Researcher: A loop arginine sits at the site we are considering on an ASCH domain-containing protein from Caulobacteraceae. The binder is an antibody Fv.

The target sequence is: MVAYSFKPSFIPAIDAGTKRQTIRLPRKRHARAGEALQFFTGPRMKPVRIGAAVCVAAREVRLDFRAATVTIEDAMMIDELEDLNAFAIRDGFLPPEHLRATLWPWEYMSRWWLQTHPDHLLFTGVLIDWEETFVPAAREIAA

The starting Fv is: VH: QVQLQQWGAGLLKPSETLSLTCGVYGESISDFYWSWVRQPPGKRLEWIGEIYRKGITDYHPSLKSRVTISLDMSKNQFSLNLTSVTAADTAVYFCAREFGFGFYALDPWGQGTLVTVSS VL: DIQMTQSPSFVSASVGDRVTITCRASQGKIRRLAWYQQKPGKAPKLVIYAISKLHSGVPSRFSGSGSGTEFTLTISSLQPEDFATYYCQHHHSGYSFGQGTKLEIK

Co-folded model of the target and the binder:
Amino acid sequence: MVAYSFKPSFIPAIDAGTKRQTIRLPRKRHARAGEALQFFTGPRMKPVRIGAAVCVAAREVRLDFRAATVTIEDAMMIDELEDLNAFAIRDGFLPPEHLRATLWPWEYMSRWWLQTHPDHLLFTGVLIDWEETFVPAAREIAA
Amino acid sequence: QVQLQQWGAGLLKPSETLSLTCGVYGESISDFYWSWVRQPPGKRLEWIGEIYRKGITDYHPSLKSRVTISLDMSKNQFSLNLTSVTAADTAVYFCAREFGFGFYALDPWGQGTLVTVSS
Amino acid sequence: DIQMTQSPSFVSASVGDRVTITCRASQGKIRRLAWYQQKPGKAPKLVIYAISKLHSGVPSRFSGSGSGTEFTLTISSLQPEDFATYYCQHHHSGYSFGQGTKLEIK
């Protein structure tokens, strides 16, 4: 069982099932296919459980935000606009409705990543995906 | 609806510094890559360099030693400095915004500034 | 460095004609290529991006195609306002432009 923490801004997309993956820095242990996932938000000392999922895959990923490419396991390259936008939506980067006519999901993701990881146009990490397996926890805040 | 308007001195002597400014209207300068491009009379467009947010720059290798591109977030402007000019630097200079982040197209462009370096 | 070579250098054509302009790269791996229209005394305007995608507000008579090292811009039915010089452009460690194709309307 592996735990992952999320910023509160991603919770609506996780709950809606549109966010189906997360990208993390490399470390000794990430989830493997078939492992249970526990999702949390809030401060480290007071985590709030979002729900649970099952890891479908954990794969190496490279993001090149200047060249607009995503490479998975050195085997698949995503470089077409429609596919990059779909990848961004799966990661929780659907723009707010008032911006959707003028802001692509991939551009929204790119700007967010560069704000969060300044000067990192190239990123290598682990793509953890759970697809449609997410089950929300009971929470104080009802929808 | 985004518009670029540029200004700066258009007549220089050899060894002077070319200095141009591009004002950005209708969008925040922090959200895009910005380029300077020049066109010598009757010749092709030549890219000079680009900037994205403070500190992320890239310059054409042939100009790198003489070029500085800077952003001014408070004025929503970016600028070009080209030092030690010669007659070979005579051109129309354009600022431009990168369209479609990572898809390497430029739209819109500024109106252009003719810079003449006397011989 | 990758050089872009356009052909023809000049086109003289009539209103209603189909015009094709070719852009060739010196080396392969062009993934994103743009086409610009420039009228005398004006800044360039984006026509096509990502090889074949029509920029917003550009008439549907413009189209782009190609792969590898050879790319084309096509105007299916030439109009008087299409008189201009056309440039292809790619990016590889910076923006690089073709030498241009001047289209004259007769």

Modeller: That residue is Arg66. Target residues have no prefix, while H: and L: mark the antibody's heavy and light chains, each numbered sequentially. Every structure and outcome here comes from computation, not measurement.

Researcher: The first round is H:Y52W + H:E98W. H:Tyr52 rests against Leu114, and H:Glu98 forms a salt bridge with Arg66. What happens?

Modeller: The pair ranks worse than the parent sequence, meaning the best design so far. No reliable pose emerges. Lost charge pairing or added bulk could be responsible.

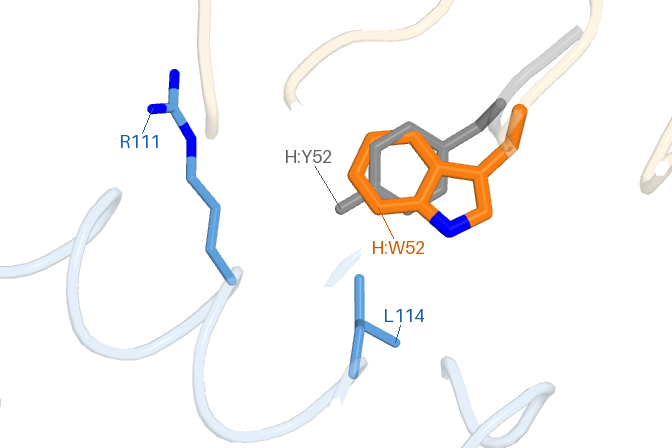
H:Y52W overlaid on the parent's pose near Arg111 and Leu114, with the old side chain gray, the new one orange and target residues blue. Only one of the repeated predictions is pictured each time, with dashes for its possible hydrogen bonds; a bond that most other predictions lack is treated as absent in the text.

Researcher: H:Glu50 also pairs with Arg66. What about H:E50K?

Modeller: The predicted effect is negative. The pose is uncertain, but lysine would plausibly repel the arginine that glutamate attracts.

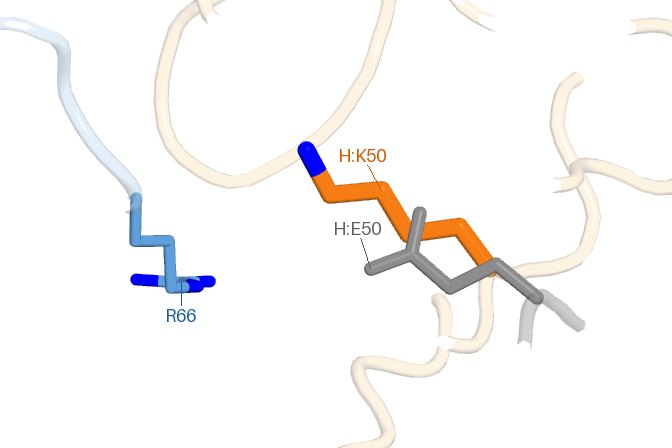
H:E50K beside Arg66.

Researcher: And H:F32L, where the phenylalanine only grazes Arg111?

Modeller: It is disfavored by the calculation. With no dependable pose and so faint an original contact, the cause is unclear.

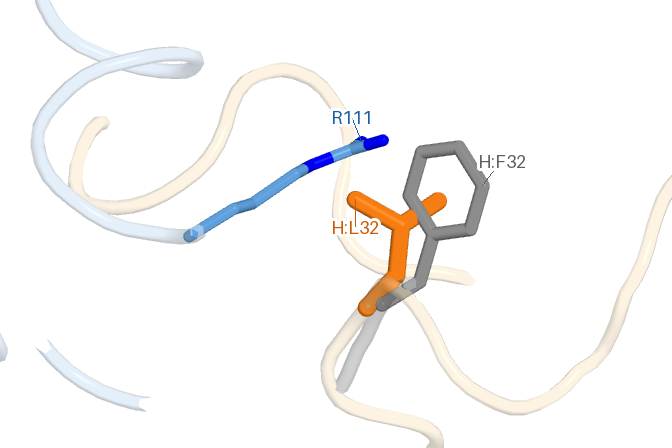
H:F32L beside Arg111.

Researcher: H:Y33F removes the hydroxyl from a ring lying against Arg66. How does it fare?

Modeller: It ranks better and becomes the parent sequence. H:Phe33 still meets Arg66, and H:Ile56 gains contact with Leu121. A less polar ring may suit that hydrophobic neighborhood.

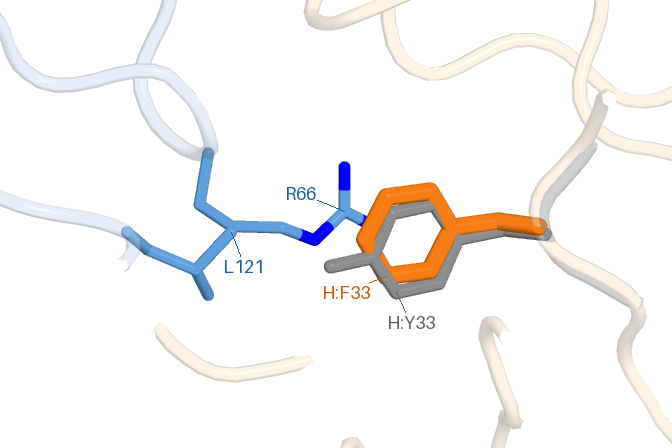
H:Y33F with Arg66 and Leu121.

Researcher: L:Arg32 hydrogen-bonds to the backbone of Ala67, Ala68 and Asp79. What does L:R32V do?

Modeller: It is predicted to be severely damaging. The variant cannot be placed confidently, but valine's short, nonpolar side chain cannot supply those bonds, which probably explains the drop.

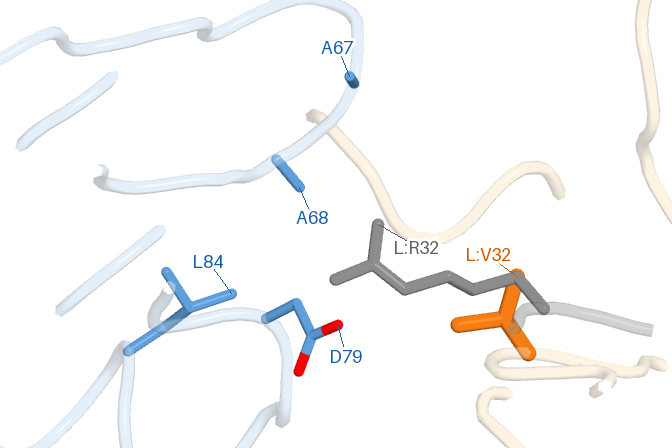
L:R32V with Ala67, Ala68, Asp79 and Leu84.

Researcher: How about H:Y52F, at the tyrosine touching Leu114?

Modeller: It is predicted to be tolerated, ranking about level, so the parent sequence keeps tyrosine. Phenylalanine also touches Leu114, suggesting the hydroxyl adds little.

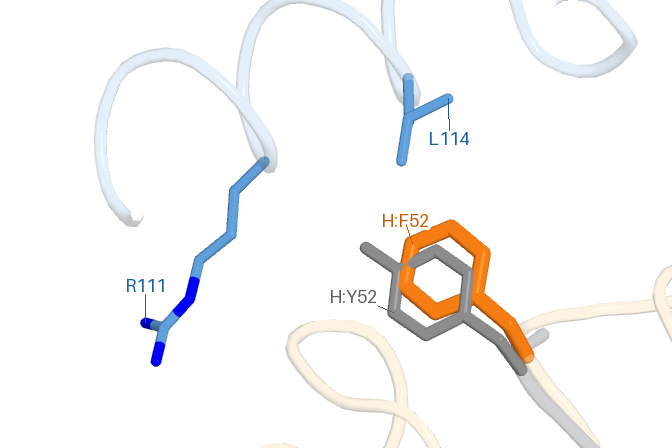
H:Y52F with Arg111 and Leu114.

Researcher: Next is H:F32Y + H:G55D. In the current parent sequence, H:Phe32 leans on Arg111 and H:Gly55 has no lasting target contact.

Modeller: The calculation favors the pair, and both carry forward. H:Tyr32 hydrogen-bonds to Arg111, while H:Asp55 sits near the similarly charged Asp119. The new bond may outweigh that repulsion, but neither substitution is assessed alone.

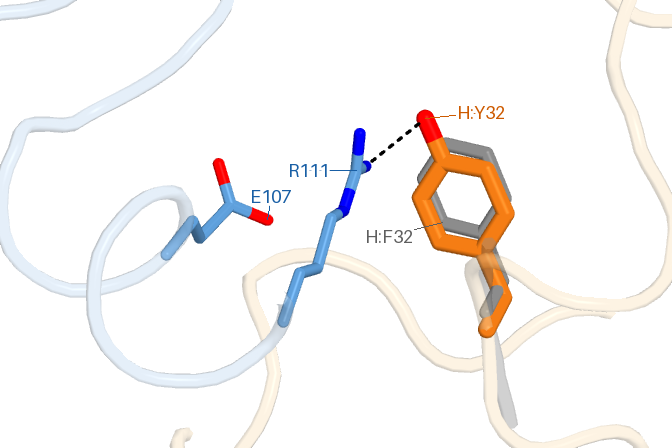
H:F32Y with Glu107 and Arg111.

Researcher: H:Y32F + H:I56K changes that hydrogen-bonding tyrosine and the isoleucine against Leu121. What follows?

Modeller: This variant ranks worse. H:Phe32 touches Arg111 without the hydrogen bond, H:Lys56 lies against Asp119 instead of Leu121, and H:Asp31 loses its packing with Arg111. Either substitution could account for the decline.

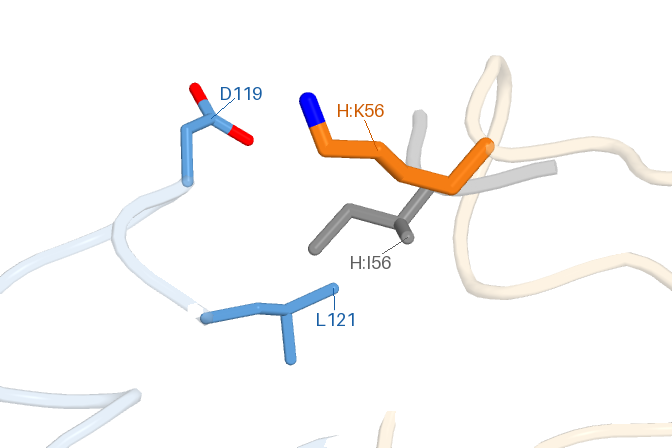
H:I56K with Asp119 and Leu121.

Researcher: What about L:R32H, at the arginine bonded to the backbone of Ala67, Ala68 and Asp79?

Modeller: It is predicted to bind far more weakly. There is no trustworthy pose, but histidine is shorter and mostly neutral, so it probably cannot span those backbone groups.

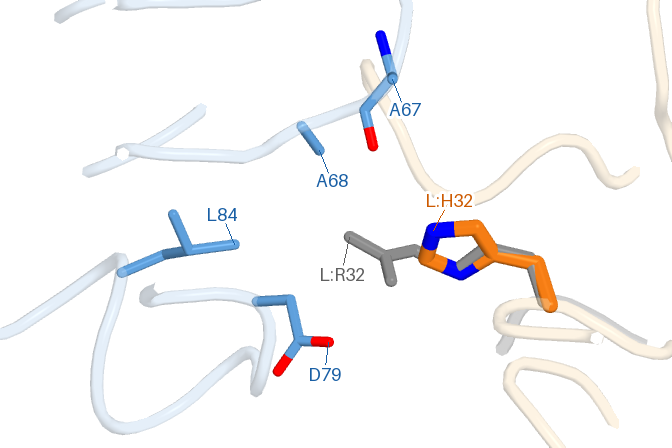
L:R32H overlaid on the parent's pose, with Ala67, Ala68, Asp79 and Leu84.

Researcher: H:G100L adds a side chain in CDR-H3, where glycine just brushes Trp104 and Glu107. What is the effect?

Modeller: It is predicted to be advantageous and joins the parent sequence. H:Leu100 nestles against the helical residues Leu81 and Glu107. H:Phe99 and H:Phe103 lose contact with Trp104, and H:Phe101 with Ser110, so the leucine's packing apparently more than compensates.

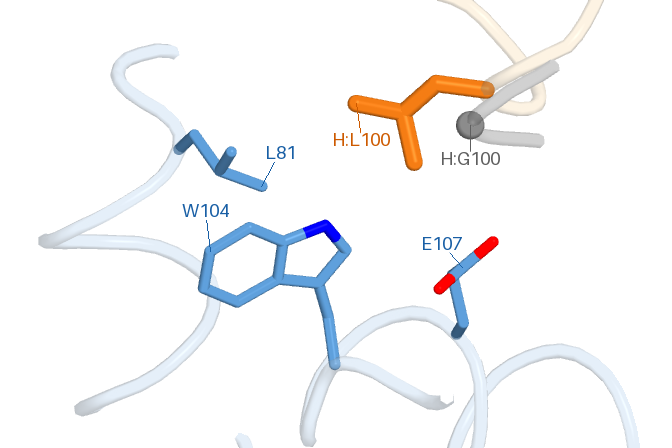
H:G100L with Leu81, Trp104 and Glu107.

Researcher: And H:Y32L, replacing the tyrosine that hydrogen-bonds to Arg111?

Modeller: That ranks worse. Leucine scarcely reaches Arg111, and the salt bridge from H:Asp31 to that arginine disappears. The tyrosine may help hold Arg111 in position for its neighbor.

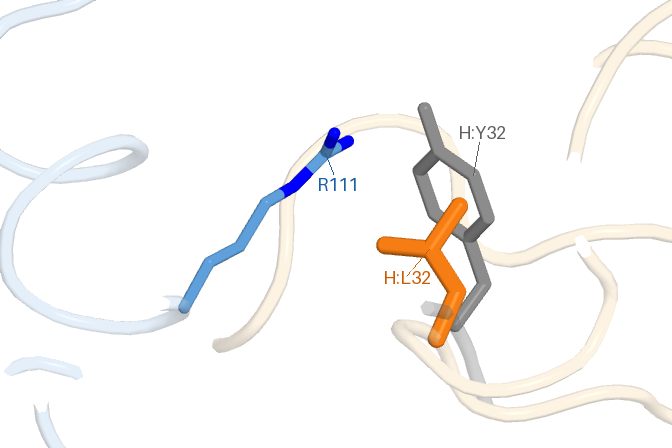
H:Y32L beside Arg111.

Researcher: H:I56D + L:R32K alters the isoleucine on Leu121 and the arginine bonded to Ala67, Ala68 and Asp79. How does this round go?

Modeller: The predicted effect is strongly negative. H:Asp56 hardly meets Leu121, and L:Lys32 keeps only the backbone bond to Ala67. H:Asp31 loses its packing and salt bridge with Arg111, and H:Tyr104 its packing with Ala67, although H:Leu100 gains Trp104. The disturbance seems widespread, and this round alone cannot apportion it.

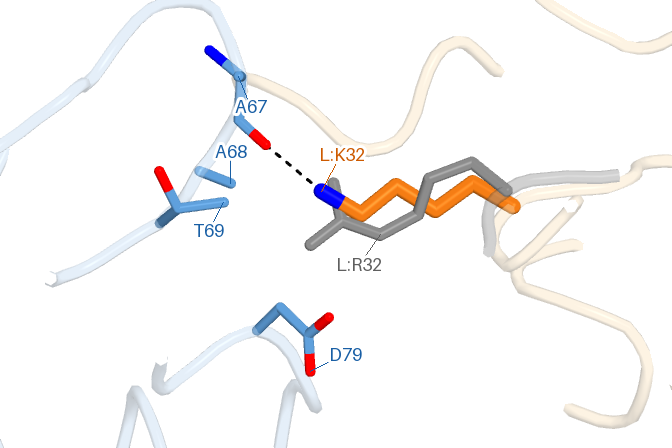
L:R32K with Ala67, Ala68, Thr69 and Asp79.

Researcher: Then what does H:I56D do alone, at that Leu121 contact?

Modeller: It is disfavored, though less than the pair. Aspartate again only skims Leu121, and a short, charged side chain is probably a poor partner for leucine.

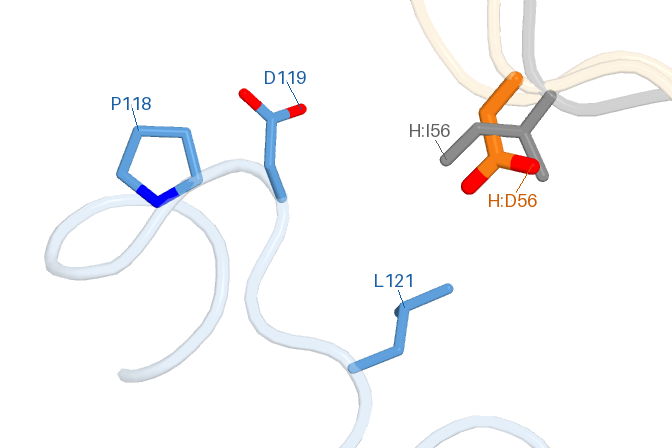
H:I56D with Pro118, Asp119 and Leu121.

Researcher: And L:R32K alone, at the arginine with those backbone bonds?

Modeller: It is predicted to bind more weakly, so both substitutions seem to contribute to the pair's decline. Lysine bonds to the backbone of Ala67 and Ala68 but misses Asp79, while H:Leu100 picks up Trp104. Positive charge apparently cannot replace arginine's broad array of hydrogen-bond donors.

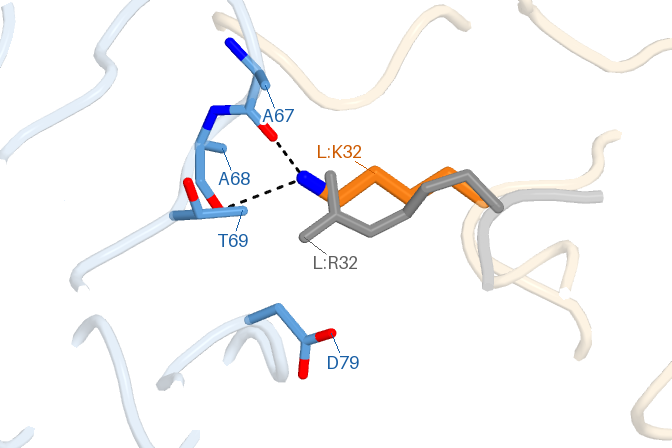
L:R32K with Ala67, Ala68, Thr69 and Asp79.

Researcher: Next door, L:Arg31 lies against Asp79 and forms a salt bridge with it. What about L:R31K?

Modeller: The ranking is essentially unchanged, and arginine stays. Lysine forms salt bridges with Asp79 and Glu80, suggesting that either positive side chain suits this acidic loop.

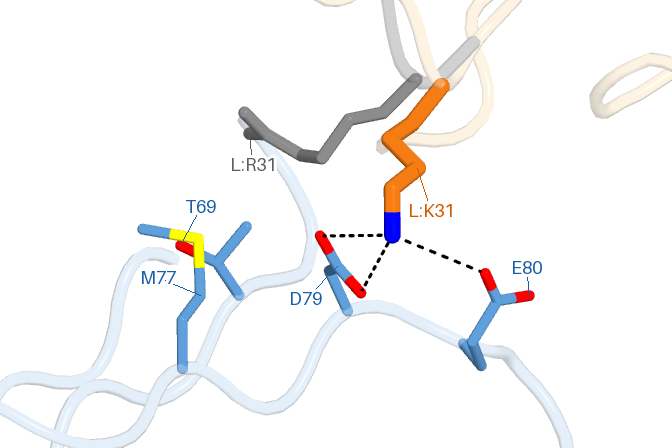
L:R31K with Thr69, Met77, Asp79 and Glu80.

Researcher: Consider H:Y104H + L:R31K. H:Tyr104 hydrogen-bonds to the Arg66 backbone and rests on Arg66 and Ala67, while L:Arg31 pairs with Asp79.

Modeller: Together they rank worse. H:His104 retains the Arg66 interactions but loses Ala67, L:Lys31 maintains the Asp79 contacts, and H:Phe101 regains Ser110. Since L:R31K alone is tolerated, the smaller, more polar histidine is the likelier cause.

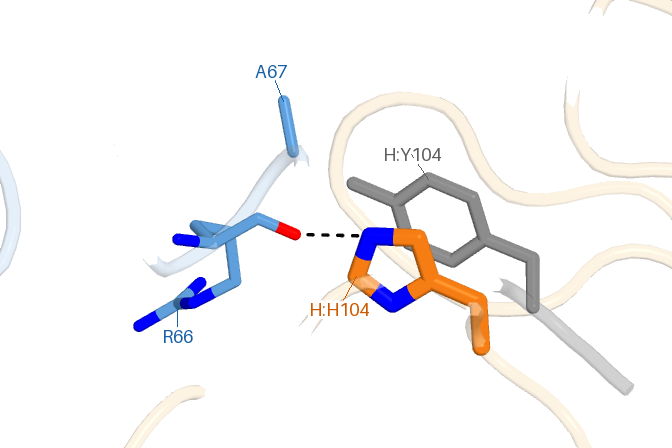
H:Y104H with Arg66 and Ala67.

Researcher: Which design comes out best overall?

Modeller: The one carrying H:F32Y + H:Y33F + H:G55D + H:G100L. It ranks far better than the start, and its interface is predicted with moderate confidence.

Its sequence is: VH: QVQLQQWGAGLLKPSETLSLTCGVYGESISDYFWSWVRQPPGKRLEWIGEIYRKDITDYHPSLKSRVTISLDMSKNQFSLNLTSVTAADTAVYFCAREFLFGFYALDPWGQGTLVTVSS VL: DIQMTQSPSFVSASVGDRVTITCRASQGKIRRLAWYQQKPGKAPKLVIYAISKLHSGVPSRFSGSGSGTEFTLTISSLQPEDFATYYCQHHHSGYSFGQGTKLEIK

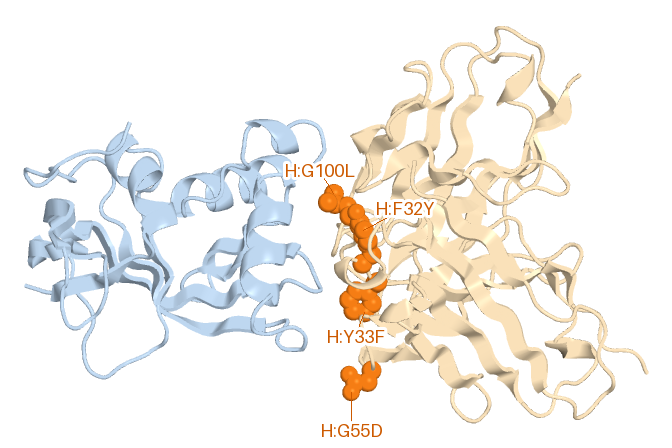
The final complex, with the target pale blue, the binder pale orange and side chains that differ from the start as orange spheres.

Researcher: What does this target want from a binder?

Modeller: The predictions favor complementary charges around hydrophobic packing. In the best model, H:Glu50 and H:Glu98 pair with Arg66, while H:Glu27, H:Asp31 and a hydrogen-bonding H:Tyr32 engage Arg111. L:Lys53 meets Glu82, and either arginine or lysine at L:31 serves Asp79. The clearest preference is for arginine at L:32, reaching the backbone of Ala67, Ala68 and Asp79.

For packing, they favor phenylalanine at H:33 and isoleucine at H:56 near Leu121, leucine at H:100 against Leu81, and tyrosine at H:104 over Arg66 and Ala67. Tyrosine and phenylalanine do about equally well at H:52. H:Phe101 covers Phe65, Leu114 and Leu121, and H:Phe103 covers Ala68, Leu81 and Leu84, though neither is varied here.

The calculations argue against valine, histidine or even lysine at L:32, lysine at H:50, leucine at H:32 and aspartate at H:56. Lysine at H:56, histidine at H:104 and tryptophans at H:52 and H:98 also look unfavorable, but that evidence comes only from combined substitutions.